# Side-chain swaps in an antibody Fv modelled against ribosomal protein eL31

The starting design, an antibody Fv, had no reliably predicted position on its target, large ribosomal subunit protein eL31 from Aeropyrum pernix. All structures and effects described here were computed rather than measured.

Target: MPSEGTWVYVVNLRRVYWGRRTRRAIRAVRMVREFVRRHTKADEVVIDNELNNYIWSRSREKPPARVKIIVSIREEEPEEGGERIRKAVVRLAGRKLRPGRYKG

Starting design: VH: QVQLQQSGPRLVRPSQTLSLTCAISGDSVSSNSAAWSWIRQSPSRGLEWLGRTYYRSDWYNDYAVSVKSRITVNPDTSRNQFTLQLNSVTPEDTALYYCARHDYDSEGYYFDYWGQGTLVTVSS VL: QSALTQPASVSGSPGQSITISCTGTSSDVGGWNYVSWYQQHPDKAPKVLLYYVSNRPSGVSSRFSGSKSGNTASLTISGLQAEDQADYHCSSYTSDSTYVFGGGTKLTVL

The two are predicted to dock like this:
Amino acid sequence: MPSEGTWVYVVNLRRVYWGRRTRRAIRAVRMVREFVRRHTKADEVVIDNELNNYIWSRSREKPPARVKIIVSIREEEPEEGGERIRKAVVRLAGRKLRPGRYKG
Amino acid sequence: QVQLQQSGPRLVRPSQTLSLTCAISGDSVSSNSAAWSWIRQSPSRGLEWLGRTYYRSDWYNDYAVSVKSRITVNPDTSRNQFTLQLNSVTPEDTALYYCARHDYDSEGYYFDYWGQGTLVTVSS
Amino acid sequence: QSALTQPASVSGSPGQSITISCTGTSSDVGGWNYVSWYQQHPDKAPKVLLYYVSNRPSGVSSRFSGSKSGNTASLTISGLQAEDQADYHCSSYTSDSTYVFGGGTKLTVL
């Protein structure tokens, strides 16, 4: 499995239209978190403020049906010195950025 | 073509509030793909990002920790501009202040357009 | 102190290649990705040269290239020209949803 790196994904959020409108943002963020966990095997998933605000917003009509995200993966040692954890930081990606692996 | 036009130079006394304005042409301050930042530059600290405002179904802000307690960045959609308000200034706030756009529709999180800069001097 | 470390100055002769380093942490340069480089001539606003470590916006010369290894990003200018004499700044987005800049590097063309 990949160690550390940066990946760009497109996440389908259409299912948030099912159910109550007041819960769409919560469900959308949950879908993104679960998507990242499944595709990267991250232990922790941190959602960037701009992405969260983009998804979890009081805009009422239609949240985006798809969202493009950048996922940066790092393995870190916890402060108390336990086992290393796989941490994902997830940001909003520009629409023209192509999906795939990015590295420096 | 996007252009950012800043207000002119400012002389501000310590403890007062600094207010600056950045007028936008060629784009909208409420663009759902852009964010509007203030960045300052001084000889001692170089470039320093201060904060931003952006519209994503509602208005949001992010601020640098160093100024978070004193800063406000507000949009003005009717004039297509955004403002910086920095309270309780000290001489250490003396700098050249820039406004800048980042547009994540293009291909990245970078500042693609900058204003011309506004010199701010804080002195007694 | 700037959050990202750059050398204060570098110099080179016309036609040479030079490299400017930008060192950060795992919370910014090291794996969280959004590294950009800006050129600033005297009395001018900064102008973007590179983003996403190595991508050039339209209109930027292919003499400018970028790379990253670990917590250090690098800007390389090949075929150095007199007009390259300027200040160079690196920046990175952070895991705290902020931006940080390097202290800047003054490039002198000899």

Residues were numbered sequentially along each chain, with HC and LC marking the binder's heavy and light chains. Each mutant was built from and compared with the template, the best design up to that point.

## HC Ser108 and LC Glu52

With serine in place of HC Gly108 and glutamate in place of LC Tyr52, predicted binding stayed equally poor. These swaps, in CDR-H3 and CDR-L2, produced no dependable interface and were dropped.

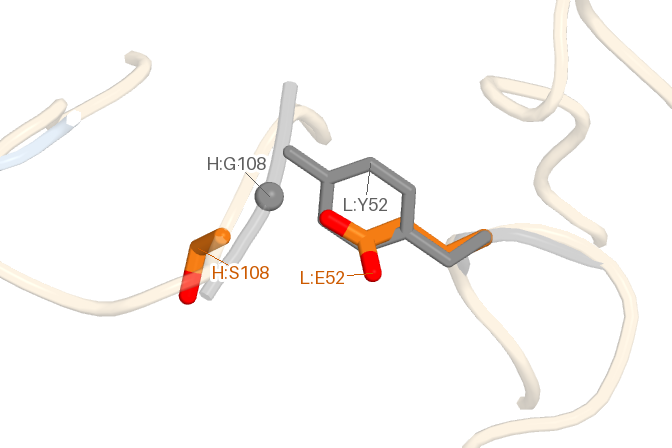
The swaps to LC Glu52 and HC Ser108, with old side chains gray and new ones orange; target residues, blue in other close-ups, were too distant to draw. Each close-up shows one of several predicted models, with close polar atoms joined by dashes; the description keeps to bonds found in a majority of the models.

## LC Asp31 and Glu52

Carrying aspartate in place of LC Gly31 (CDR-L1) and glutamate in place of LC Tyr52, the binder was predicted to attach just as poorly. Two added negative charges did not settle it on this basic target, and the template stood.

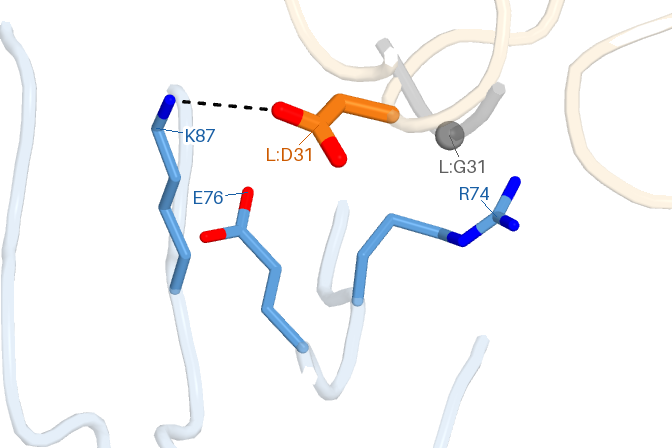
The swap to LC Asp31, with target Arg74, Glu76 and Lys87.

## HC Asp57 and LC Glu52

Aspartate in place of HC Ser57 (CDR-H2), with glutamate in place of LC Tyr52, counted as neutral for predicted binding. The binder's placement remained uncertain, and neither swap was kept.

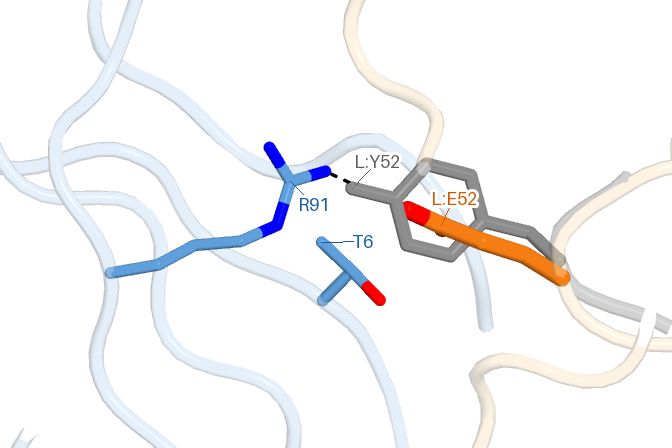
The swap to LC Glu52, with target Thr6 and Arg91.

## HC Asp32 and Tyr33, LC Glu52

Aspartate and tyrosine in place of HC Asn32 and Ser33 (CDR-H1), with glutamate in place of LC Tyr52, had a neutral predicted effect. No trustworthy contacts emerged, and the template was unchanged.

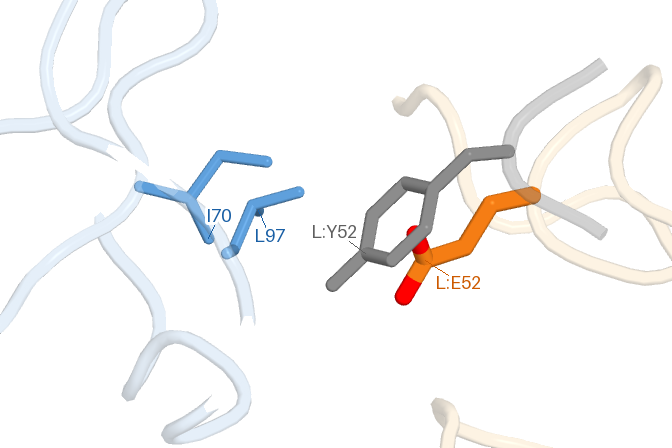
The swap to LC Glu52, with target Ile70 and Leu97.

## LC Asp31, Phe34, Glu52 and Ser96

Once the LC had aspartate in place of Gly31, phenylalanine in place of Tyr34, glutamate in place of Tyr52 and serine in place of Asp96 (CDR-L3), modelled binding was neither tighter nor weaker. This mutant nevertheless became the template, although it too lacked a defined interface.

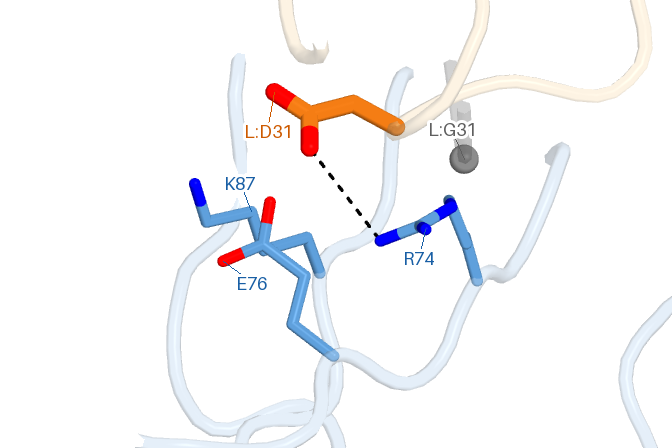
The swap to LC Asp31, with target Arg74, Glu76 and Lys87.

## HC Phe107, LC Gly31 and Tyr34

Phenylalanine in place of HC Glu107 (CDR-H3), with glycine and tyrosine in place of LC Asp31 and Phe34, gave similarly poor predicted affinity. No clear binding mode appeared, and the mutant was set aside.

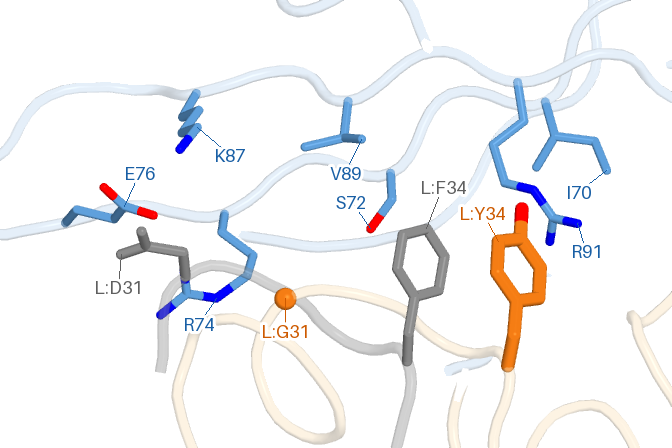
The swaps to LC Gly31 and Tyr34, with target residues including Ser72, Arg74 and Arg91.

## HC Leu57

With leucine in place of HC Ser57, predicted binding stayed at the same low level. The added hydrophobic bulk did not anchor CDR-H2, and serine remained.

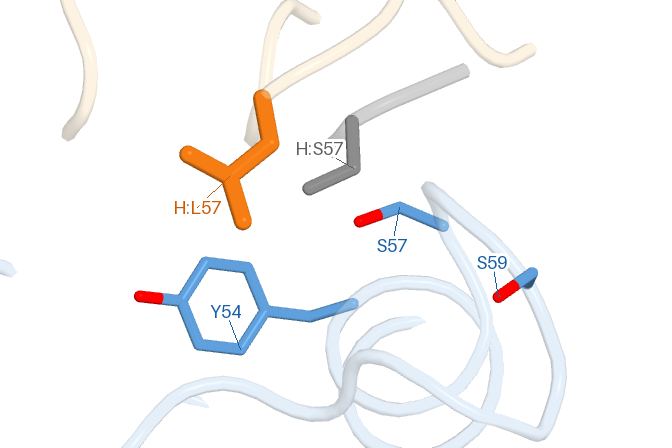
The swap to HC Leu57, with target Tyr54, Ser57 and Ser59.

## HC Phe107

Carrying phenylalanine in place of HC Glu107, the binder was expected to attach about as firmly as the template. Trading this acid for an aromatic ring did not by itself define an interface, and the template stood.

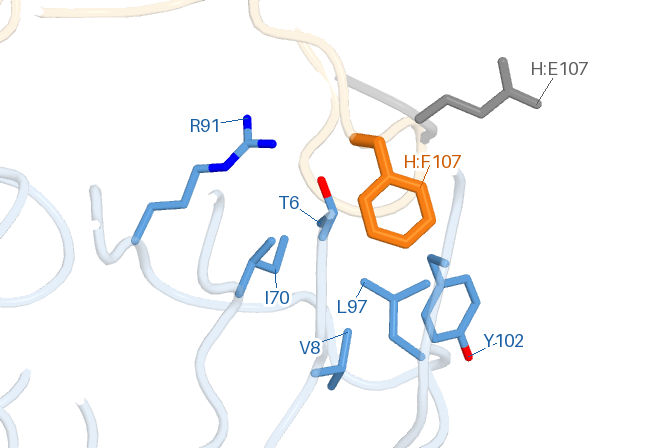
The swap to HC Phe107, with target residues including Thr6, Ile70, Leu97 and Tyr102.

## HC Phe107 and LC Gly31

Phenylalanine in place of HC Glu107, with glycine in place of LC Asp31, was a winner for predicted binding and gave the next template. The binder now took a defined position. HC Phe107 lay against target Thr6, Ile70, Leu97 and Tyr102, a largely nonpolar patch plausibly better suited to a ring than to a carboxylate. LC Gly31 only grazed target Arg74.

Since HC Phe107 alone had been neutral, LC Gly31 mattered in this background, though its slight contact did not explain why. The same pair had brought no gain alongside LC Tyr34, so the benefit depended on context.

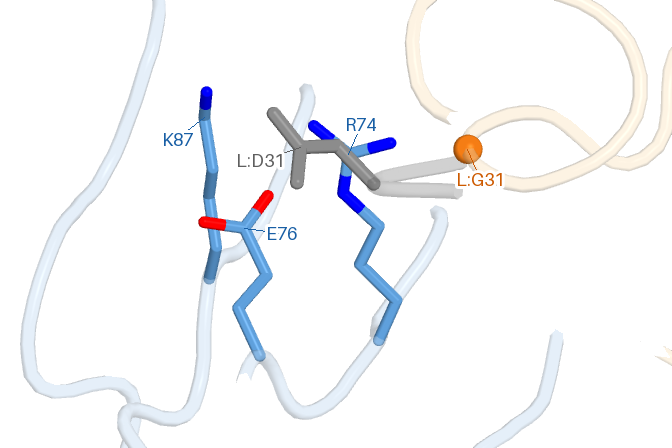
The swap to LC Gly31, with target Arg74, Glu76 and Lys87.

## HC Asp32 and Trp107, LC Tyr34, Tyr95 and Asp96

This mutant had aspartate in place of HC Asn32, tryptophan in place of HC Phe107, tyrosines in place of LC Phe34 and Ser95, and aspartate in place of LC Ser96. The predicted effect on binding was positive, and all were carried forward.

HC Asp32 formed a salt bridge with target Arg95, and LC Tyr95 hydrogen-bonded to target Lys87, both from previously unengaged positions. HC Trp107 kept the nonpolar patch, reached target Val8 and made a backbone hydrogen bond to target Arg91. LC Tyr34 retained phenylalanine's packing against target Arg91 while adding hydrogen bonds to it and to target Ser72. LC Asp96 merely brushed target Asn49, and HC Tyr109 gained a hydrogen bond to target Asp48. The wider polar network probably helped, but no single swap could be credited.

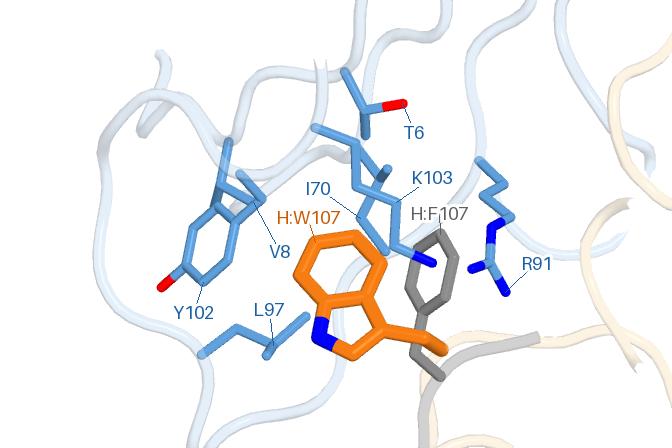
The swap to HC Trp107, with target residues including Thr6, Val8, Ile70, Leu97 and Tyr102.

## HC Lys58 and LC Tyr52

Once lysine was introduced in place of HC Asp58 and tyrosine in place of LC Glu52, modelled binding became slightly tighter. Both were kept. In CDR-H2, HC Lys58 rested against target Ser57, which the shorter aspartate had hardly reached. LC Tyr52 hydrogen-bonded to target Thr6, whereas glutamate had only skimmed target Arg91.

Elsewhere, the HC Tyr104 backbone bonded to target Arg91 and HC Tyr109 to target Glu50, while LC Tyr34 lost its bond to target Ser72. That trade may have contributed to the small net gain.

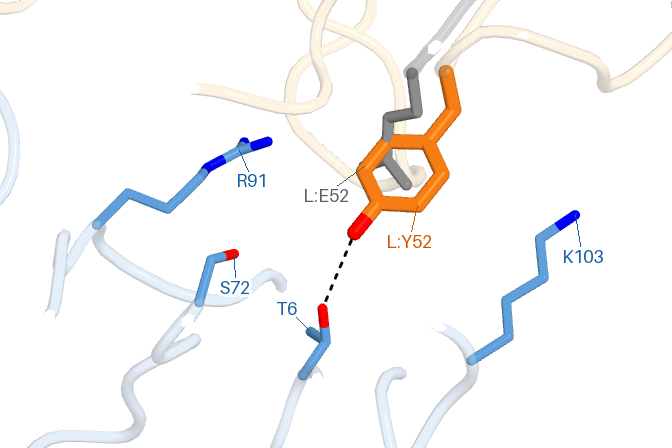
The swap to LC Tyr52, with target Thr6, Ser72, Arg91 and Lys103.

## HC Phe107, LC Asp33, Thr36, Tyr96 and Trp99

Phenylalanine in place of HC Trp107 was combined with aspartate, threonine, tyrosine and tryptophan in place of LC Asn33, Ser36, Asp96 and Tyr99, respectively. Predicted affinity was higher, and this mutant became the template.

LC Asp33 exchanged asparagine's hydrogen bond to the target Gly104 backbone for a salt bridge with target Arg74. HC Phe107 held target Thr6, Ile70 and Tyr102, touching Lys103 instead of Leu97. The other new residues made no persistent target contact.

HC Arg52 took over the salt bridge to target Glu50 from HC Arg56, which shifted onto target Tyr54 and Leu92, and HC Asp62 lost a hydrogen bond to target Asn49. The new CDR-L1 charge pair was a plausible contributor, though it was not tested alone.

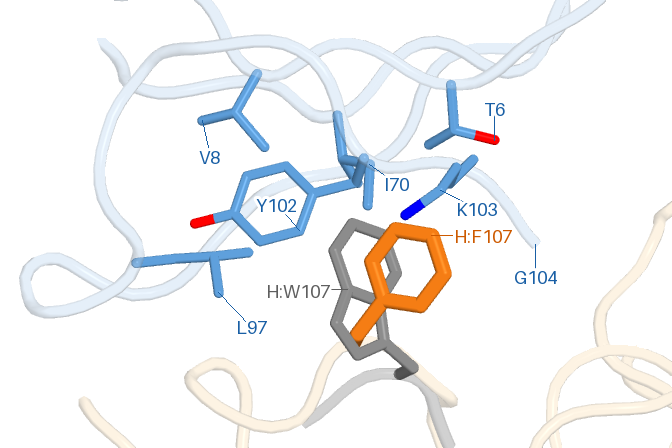
The swap to HC Phe107, with target residues including Thr6, Ile70, Tyr102 and Lys103.

## LC Lys26 and Ser96

With lysine in place of LC Ser26 and serine in place of LC Tyr96, predicted binding fell, and the template was retained. LC Lys26 formed a salt bridge with target Glu79 where serine had made no lasting contact, and LC Tyr95 gained packing against target Lys87. LC position 96 stayed unengaged.

However, LC Gly31 lost its backbone hydrogen bond to target Arg74, and LC Trp32 lost its packing against target Arg91. The new charge pair may have come at the expense of more valuable CDR-L1 contacts.

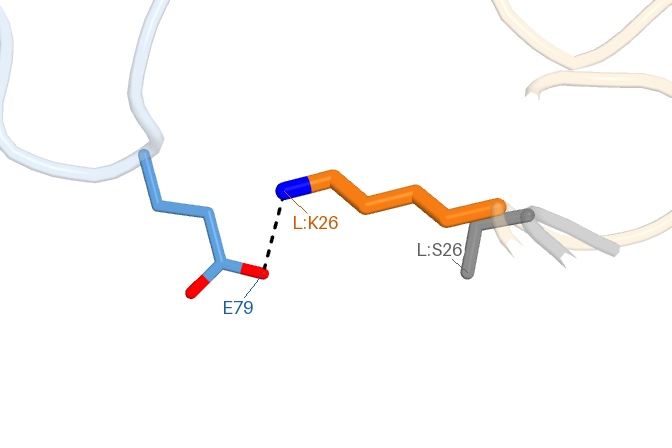
The swap to LC Lys26, with target Glu79.

## HC Asp57, Lys101, Gln102 and Trp109, LC Ser96

Carrying aspartate, lysine, glutamine and tryptophan in place of HC Ser57, Arg101, His102 and Tyr109, respectively, and serine in place of LC Tyr96, the binder was predicted to attach more firmly. All were kept.

HC Ser57 had made only glancing contact with target Tyr54, Ser57 and Arg58, whereas aspartate hydrogen-bonded to target Ser57 and formed a salt bridge with target Arg58. HC Trp109 preserved packing against target Arg91 but gave up tyrosine's hydrogen bond to target Glu50, which also lost its bridge to HC Arg52. HC positions 101 and 102 remained without steady target contacts, and LC Ser96 lightly touched target Asn49.

HC Asp57 offered the likeliest explanation, but was not isolated. Its presence in an earlier neutral mutant suggested that any benefit required an established interface.

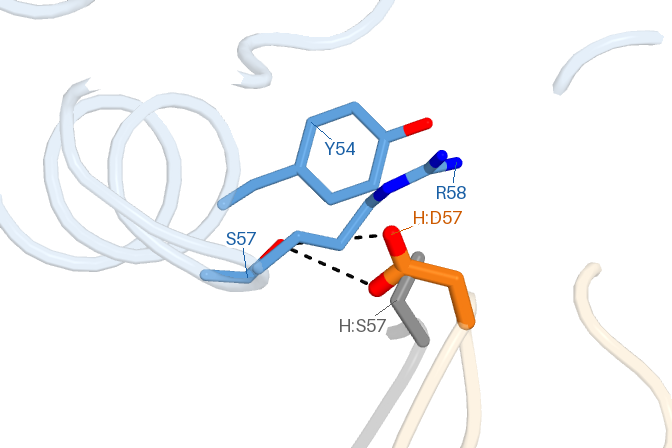
The swap to HC Asp57, with target Tyr54, Ser57 and Arg58.

## The resulting design and the target's preferences

This last mutant was the best overall. Its predicted binding was far better than that of the start, with moderate confidence in the modelled interface.

Final design: VH: QVQLQQSGPRLVRPSQTLSLTCAISGDSVSSDSAAWSWIRQSPSRGLEWLGRTYYRDKWYNDYAVSVKSRITVNPDTSRNQFTLQLNSVTPEDTALYYCAKQDYDSFGWYFDYWGQGTLVTVSS VL: QSALTQPASVSGSPGQSITISCTGTSSDVGGWDYVTWYQQHPDKAPKVLLYYVSNRPSGVSSRFSGSKSGNTASLTISGLQAEDQADYHCSSYTYSSTWVFGGGTKLTVL

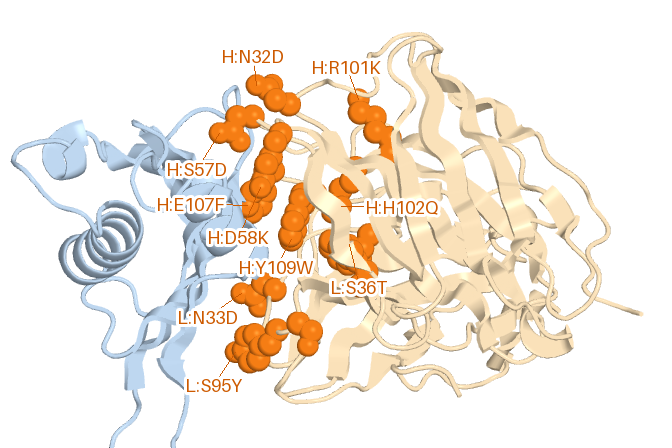
The whole final complex, with the target pale blue, the binder pale orange and side chains that differ from the start as orange spheres.

The predictions favored an aromatic ring at HC 107 against target Thr6, Ile70 and Tyr102, accompanied by glycine at LC 31. Further aromatics, LC Trp32, LC Tyr34 and HC Trp109, packed around target Arg91. Tyrosines suited sites offering hydrogen bonds: LC 52 at target Thr6 and Ser72, LC 93 at target Asp48, LC 95 at target Lys87, and HC 104 at target Glu50. The favored designs also paired aspartates at HC 32, HC 57 and LC 33 with target Arg95, Arg58 and Arg74, respectively, although each arrived with other swaps.

The predictions argued against adding acids indiscriminately, notably at LC 31 and LC 52, and against gaining an outlying salt bridge, as at LC 26, while losing the CDR-L1 hold on target Arg74 and Arg91.